The target is the rubrerythrin diiron-binding domain-containing protein from Defluviitalea.

Target sequence: MSRVTPYLFFNLINQRRSDIMGQNTYNSKEILKLAISMEEEGVQFYEALAQKTKGEVKEGLLSLAEDEKRHKKIFTKWYEDFDKEEDDYLFEESVDLFFRNYAKAKGFEKRASVPDSLEEAIDTGMETEKITIEYYKSLLDHVKSPADEILKKLIAEEEGHYNKLKSYKSNLKK

Starting minibinder sequence: SRREMVARRLMSHMIMDLISVALMRRKLKKAGGEEAERLRKMIKVFEKSAKKLLKRIKEVLGL

Folding the sequences together gives this model.
């Protein structure tokens, strides 16, 4: 449980064998393809940073890369499920327009630039974890058991990642 | 850029929410009673989360 992301855990608990229906302009498969690419970039990002470090910092960065690999595996399995059958679920127009007009057009499927320094990379990771924590905490006020228990565990996991990165940053400045 | 990297990570979370909604809606088509009610509540939570993330992503990107 504590090693499973919130979305993986919810999906494992509630997942049924399911039929997938039709495609439209920007569909679940295309979004999943983007997600797989972004997780692979995350793996490459943390692994590249780990090669520039040693000891506990290196092991922590490799642990973060493993989290991204697990997310990639989940998205890949979902992609295979959607690929077997059509999906007729339509995302809200604002979401569809964002992916068509910004994510795809801006080339978010392409490799993002790696930060120039280890400190900048750690700062980027810390900001991401902080925003993720805030997002999960905002959901707590609107959910009840068992979803609140799952969110609390996820918040604790992300706080752990944030605190590790903060510790690594402190060691760099000394 | 740092803004782009943060936005990419937030988009990963938003995509998880969106796909979870899609999967729960497929389950909802076959569900009844308490299961259907639980799915409807969870769908609303994840839809609200995805909307918040999209707003935040746009802010990070300066849109």
């Amino acid at each position: 449980m504590s090693r499973v992301t919130p979305y993986l855990f919810f999906n494992l608990i509630n997942q049924r064998r399911s039929d997938i229906m039709g495609q439209n302009t920007y569909n679940s498969k295309e979004i999943l393809k983007l997600a797989i690419s972004m997780e692979e970039e995350g793996v490459q990002f943390y692994e590249a940073l780990a090669q520039k470090t040693k000891g506990e910092v290196k092991e922590g960065l490799l642990s973060l890369a493993e989290d991204e690999k697990r997310h990639k595996k989940i998205f890949t399995k979902w992609y295979e499920d959607f690929d077997k059958e059509e999906d007729d679920y339509l995302f809200e127009e604002s979401v569809d327009l964002f992916f068509r007009n910004y994510a795809k057009a801006k080339g978010f499927e392409k490799r993002a630039s790696v930060p120039d320094s280890l400190e900048e990379a750690i700062d980027t990771g810390m900001e991401t974890e902080k925003i993720t924590i805030e997002y999960y905490k905002s959901l707590l006020d609107h959910v009840k058991s068992p979803a609140d228990e799952i969110l609390k565990k996820l918040i604790a996991e992300e706080e752990g990642h944030y605190n590790k990165l903060k510790s690594y940053k402190s060691n760099l400045k000394k | 850029s740092r803004r782009e990297m943060v936005a990419r990570r937030l988009m990963s979370h938003m995509i998880m929410d969106l796909i979870s909604v899609a999967l729960m809606r497929r389950k909802l088509k076959k569900a009844g009673g308490e299961e259907a009610e639980r799915l409807r509540k969870m769908i609303k939570v994840f839809e609200k989360s995805a909307k918040k993330l999209l707003k935040r992503i746009k802010e990070v990107l300066g849109l």

All structures and binding effects described here were computed, and only experiments could confirm them.

## Variant 1: K52P

K52P left predicted affinity essentially unchanged. Lys52, in the binder's second helix, had only grazed target Ser138, and proline made no lasting contact. Although proline tends to disrupt helices, there was little interaction to lose here. The starting design remained the parent sequence.

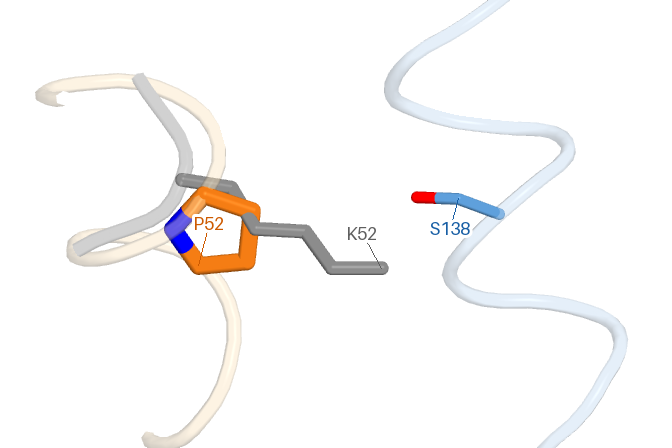
K52P near target Ser138, with the old side chain in gray, the new one in orange and target residues in blue. Throughout, dashed lines are the polar contacts of just the one model drawn; some don't hold up in repeat predictions, and the text doesn't count them.

## Variant 2: S1N

S1N was neutral in silico and was not kept. The binder's N-terminal serine had formed a backbone hydrogen bond with target Ser113, which asparagine merely brushed, so that bond appeared dispensable.

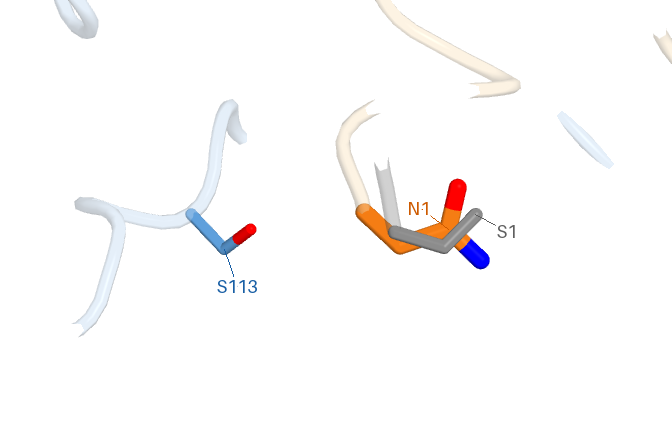
S1N beside target Ser113.

## Variant 3: I15R

I15R was expected to hurt binding. Ile15, in the binder's first helix, had nestled against target Ile31, Ala35 and Phe99, whereas the arginine variant could not be docked reliably. This greasy pocket probably could not accommodate a long, charged side chain.

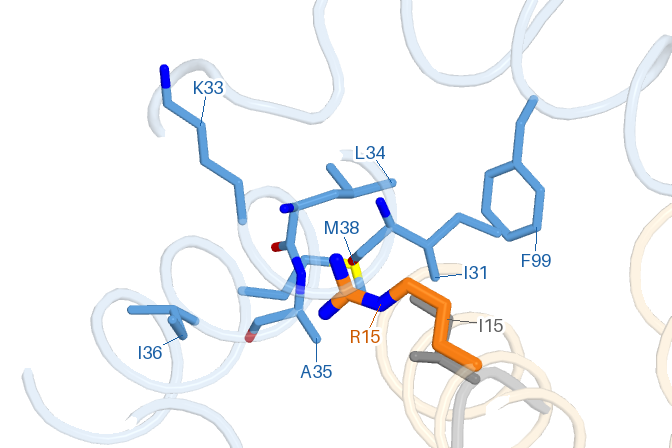
I15R laid onto the parent's pose, with target Ile31, Ala35, Met38 and Phe99.

## Variant 4: R9K

With R9K, predicted affinity was much higher. Arg9, in the first helix, had formed salt bridges with target Glu39 and Glu68 and rested on Thr128. Lysine gave up Glu39, kept the other contacts and added packing against Ile131, while binder His13 and Asp17 settled against target Tyr135. The slimmer side chain may have let the helix seat better while still supplying a positive charge. This variant became the parent sequence.

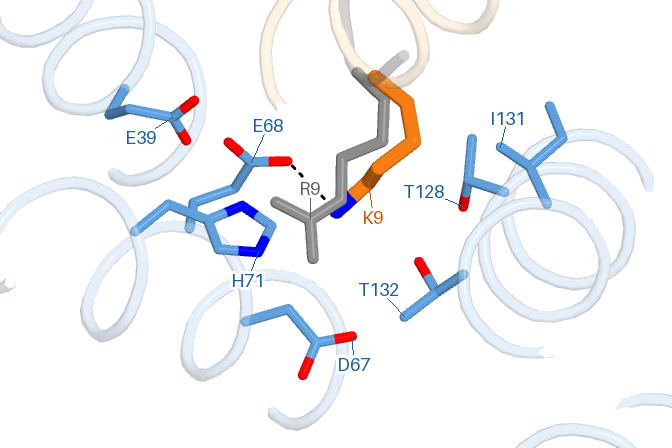
R9K among target Glu39, Glu68, Thr128 and Ile131.

## Variant 5: D17F

The modelled interface deteriorated sharply with D17F. Asp17, in the first helix, had both hydrogen-bonded to and leaned on target Tyr135. Phenylalanine lay against Tyr136 instead, the binder shifted, and its His13 lost its hold on target Thr132 and Tyr135. A bulky ring seemed a poor substitute for a short hydrogen-bond acceptor.

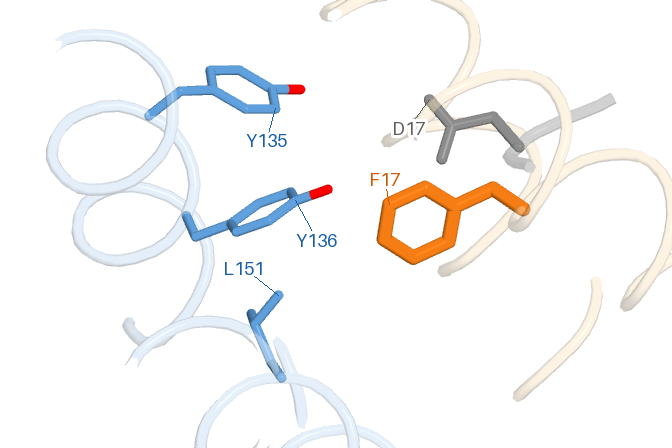
D17F with target Tyr135, Tyr136 and Leu151.

## Variant 6: M11Q

M11Q was computed to be strongly unfavorable. Binder Met11 had sat among target Met38, Phe98 and Phe108, and with glutamine no dependable binding mode emerged. The two side chains are similar in size, so the likely cost was burying a polar amide.

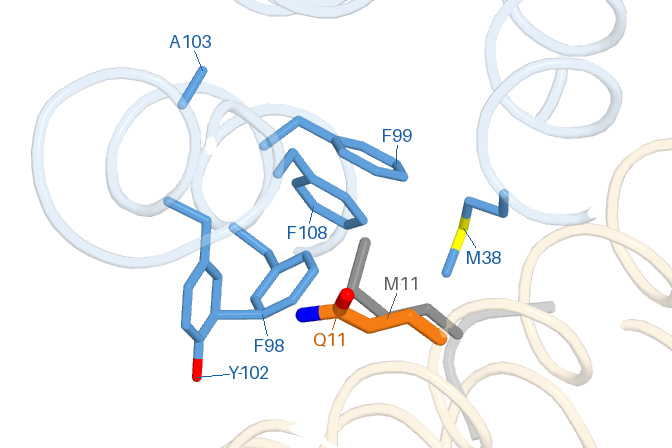
M11Q amid target Met38, Phe98, Phe99 and Phe108.

## Variant 7: D17Q

D17Q underperformed the parent sequence in silico. Glutamine hydrogen-bonded to target Tyr136 rather than Tyr135, and binder His13 again let go of target Thr132 and Tyr135. Since both larger replacements had this effect, aspartate's short reach probably mattered as well as its polarity.

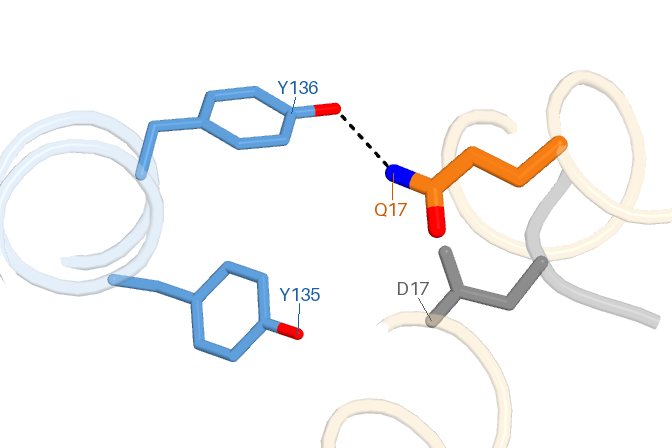
D17Q with target Tyr135 and Tyr136.

## Variant 8: R26Q

R26Q made little difference to predicted affinity and was not adopted. Late in the binder's first helix, Arg26 had touched target Phe82 and formed a salt bridge with Glu85. Glutamine kept Phe82 and hydrogen-bonded to the backbone of Glu86, apparently an even trade.

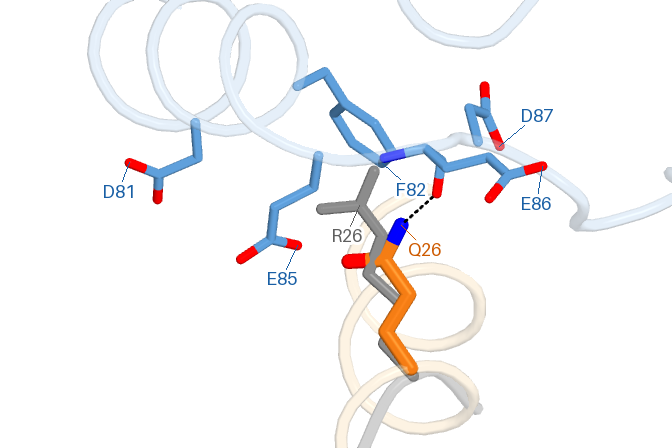
R26Q near target Phe82, Glu85 and Glu86.

## Variant 9: I57K

Predicted affinity was far lower with I57K. Ile57, in the binder's second helix, had covered target Phe98, and the lysine variant found no convincing placement. The charge may have disturbed this hydrophobic patch, the packing between the binder's helices, or both.

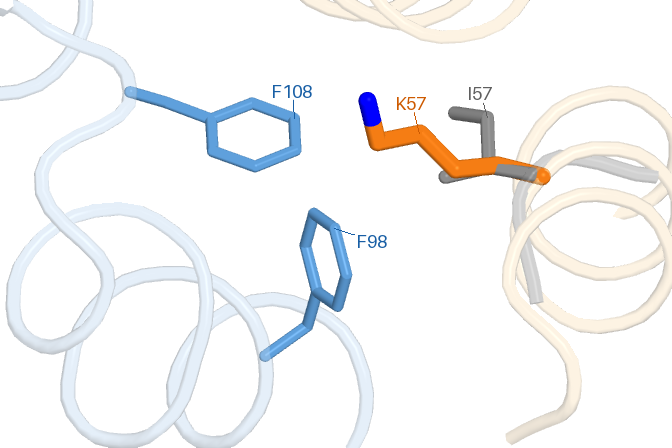
I57K laid onto the parent's pose, with target Phe98 and Phe108.

## Variant 10: L53M+L54K+L63M

L53M+L54K+L63M was computed to be unfavorable. In the binder's second helix, Met53 largely lost leucine's contact with target Tyr135. Lys54 kept Phe98 but not Ser94 or Val95, and the C-terminal residue moved from target Tyr102 to Phe98. Thinner hydrophobic packing was a plausible cause, though no single mutation could be blamed.

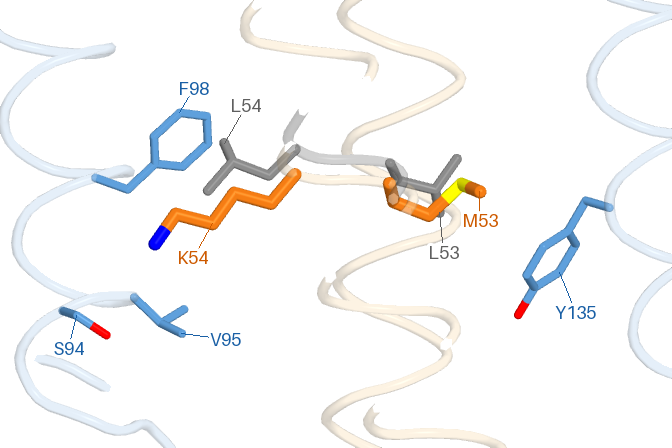
L54K and L53M with target Ser94, Val95, Phe98 and Tyr135.

## Variant 11: S20A+V21S+L63I

S20A+V21S+L63I was expected to hurt binding considerably. Binder Ala20 just reached target Trp78, where serine had made no stable contact, and Ser21 lost valine's faint touch on Tyr89. Ile63 lay on target Phe98 instead of Tyr102. Binder Ile19 and Leu23 also slipped off target Ser28 and Phe82, respectively. These modest changes did not readily explain so large a drop.

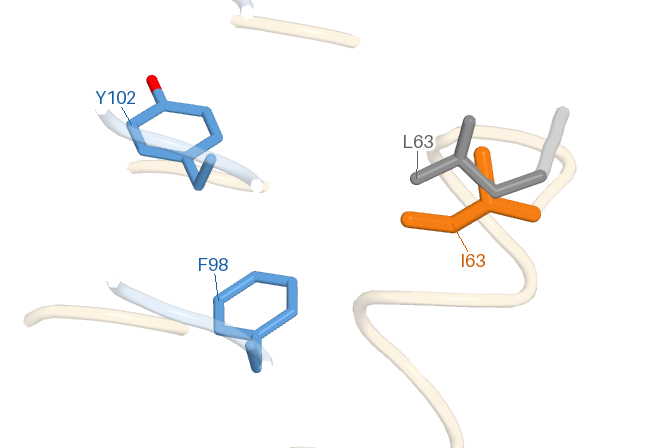
L63I with target Phe98 and Tyr102.

## Variant 12: M16I

The modelled interface improved with M16I. Like methionine, isoleucine at this first-helix position packed against target Phe75 and Trp78, but it also met Phe10. Binder Leu23 and Phe46 picked up target Asn14 and Ile13, respectively. A stiffer, branched side chain may have fitted the aromatic surface more snugly. M16I joined R9K in the parent sequence.

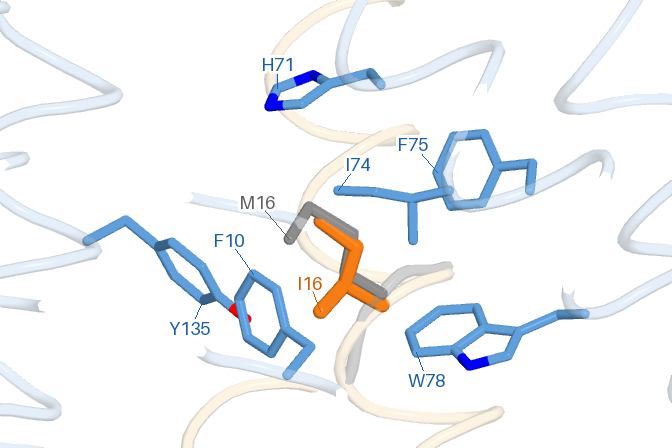
M16I with target Phe10, Phe75 and Trp78.

## Variant 13: M14S

M14S underperformed badly in silico. Binder Met14 had spanned target Phe98 and Phe99, and serine held on to neither. The small polar group presumably left a gap over these rings, which a new contact between binder Met11 and target Phe99 did not make up for.

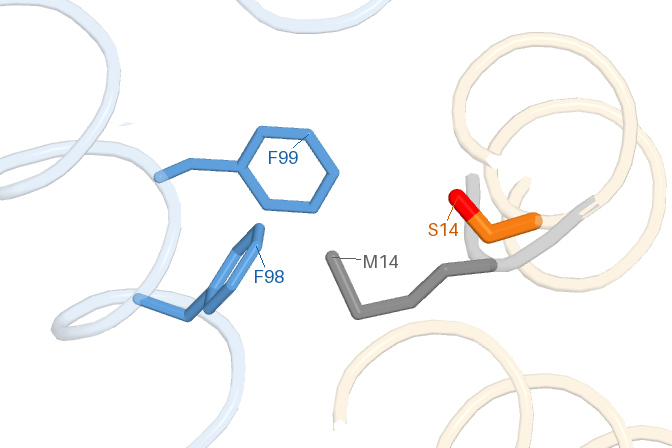
M14S facing target Phe98 and Phe99.

## Variant 14: A22V

A22V was computed to be roughly neutral and was set aside. Valine kept binder Ala22's contact with target Tyr89 and added Phe82, so there was room for a larger group. The binder's contacts with target Phe10, Ile13 and Asn14 disappeared, perhaps cancelling any gain.

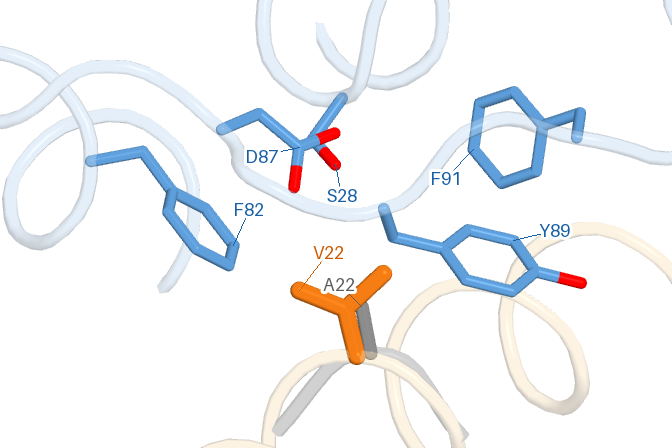
A22V with target Phe82, Tyr89 and Phe91.

## Variant 15: H13L+V21T+L23K

H13L+V21T+L23K, all in the first helix, outperformed the parent sequence in silico. Leu13 gave up histidine's hydrogen bond to target Thr132, stayed on Tyr135 and added Ile131. Thr21 touched target Tyr89, as valine had. Lys23 lost target Asn14 but kept Trp78 and Phe82 and formed a salt bridge with Asp81, as suits a side chain with a greasy stem and charged tip. Either the new packing or the charge pair could have helped, but neither was tested alone. All three mutations were carried forward.

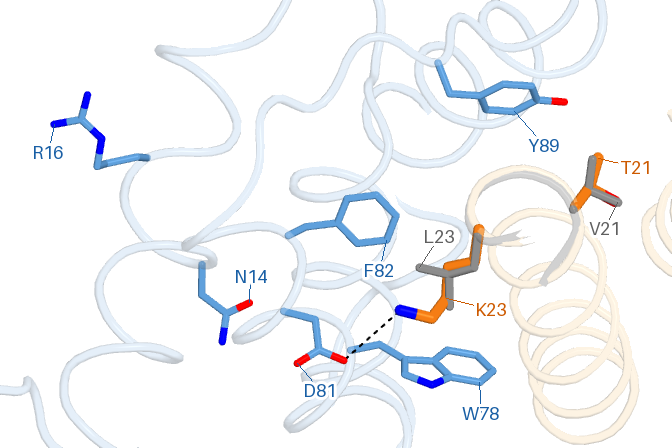
L23K and V21T with target Trp78, Asp81, Phe82 and Tyr89.

## Variant 16: E4I

Predicted affinity held steady with E4I, which was not retained. Glu4, near the start of the binder, had hydrogen-bonded to target Ser113, while isoleucine only skimmed Phe108. As with S1N, bonding to Ser113 seemed to count for little.

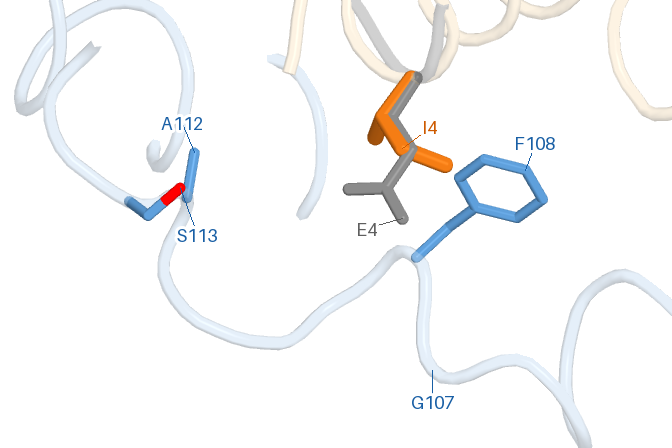
E4I near target Phe108 and Ser113.

## Variant 17: I15V+M42T+R56K

I15V+M42T+R56K lowered predicted affinity. Binder Val15 retained isoleucine's partners, target Ile31, Ala35, Phe75 and Phe99, though with less bulk to fill the pocket. In the second helix, Thr42 nearly lost methionine's contact with target His142, and Lys56 lacked arginine's salt bridge to Glu134. Any of these shortenings could have contributed, and the parent sequence stood.

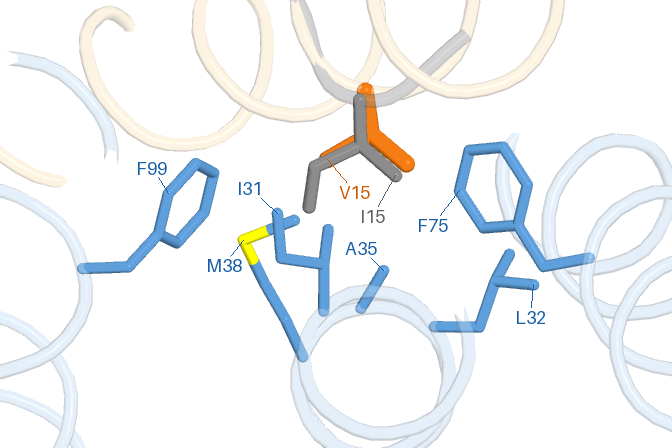
I15V with target Ile31, Ala35, Phe75 and Phe99.

## The resulting design

The best design was variant 15, carrying R9K+H13L+M16I+V21T+L23K. Its predicted affinity was far higher than the starting design's, and its interface was modelled with confidence.

Final sequence: SRREMVARKLMSLMIIDLISTAKMRRKLKKAGGEEAERLRKMIKVFEKSAKKLLKRIKEVLGL

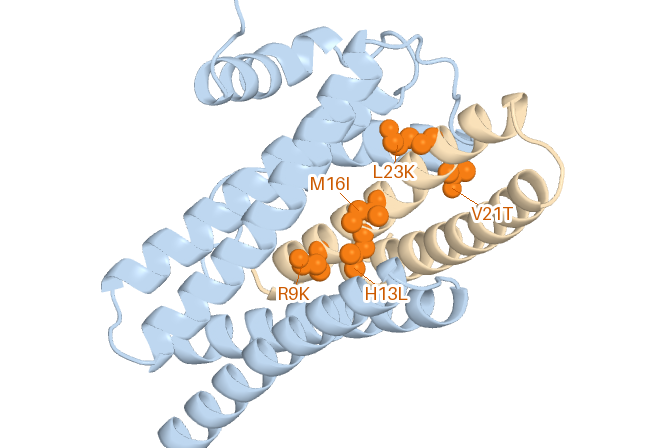
The final complex, with the target in pale blue, the binder in pale orange and side chains that differ from the start as orange spheres.

## What the target wants

The predictions favored a hydrophobic core supplied mainly by the binder's first helix. Met11 and Met14, with Ile57 from the second helix, covered the target surface around Phe98 and Phe99. Binder Ile15 filled the pocket at target Ile31 and Ala35, and isoleucine was preferred to methionine at position 16, against target Phe75 and Trp78.

Two polar positions on the binder called for a precise fit: lysine rather than arginine at 9, paired with target Glu68, and a short aspartate at 17, bonded to target Tyr135. Binder Leu13, Thr21 and Lys23 were favored as a set, with the lysine reaching target Asp81. Binder positions 1, 4, 22, 26 and 52 tolerated the substitutions tried without benefiting.

The computed results argued against polar or charged residues at binder positions 11, 14, 15 and 57, and against larger side chains at 17. Less conclusively, since these were only changed in combination, they discouraged trimming or charging the second helix's contact residues and replacing Leu63.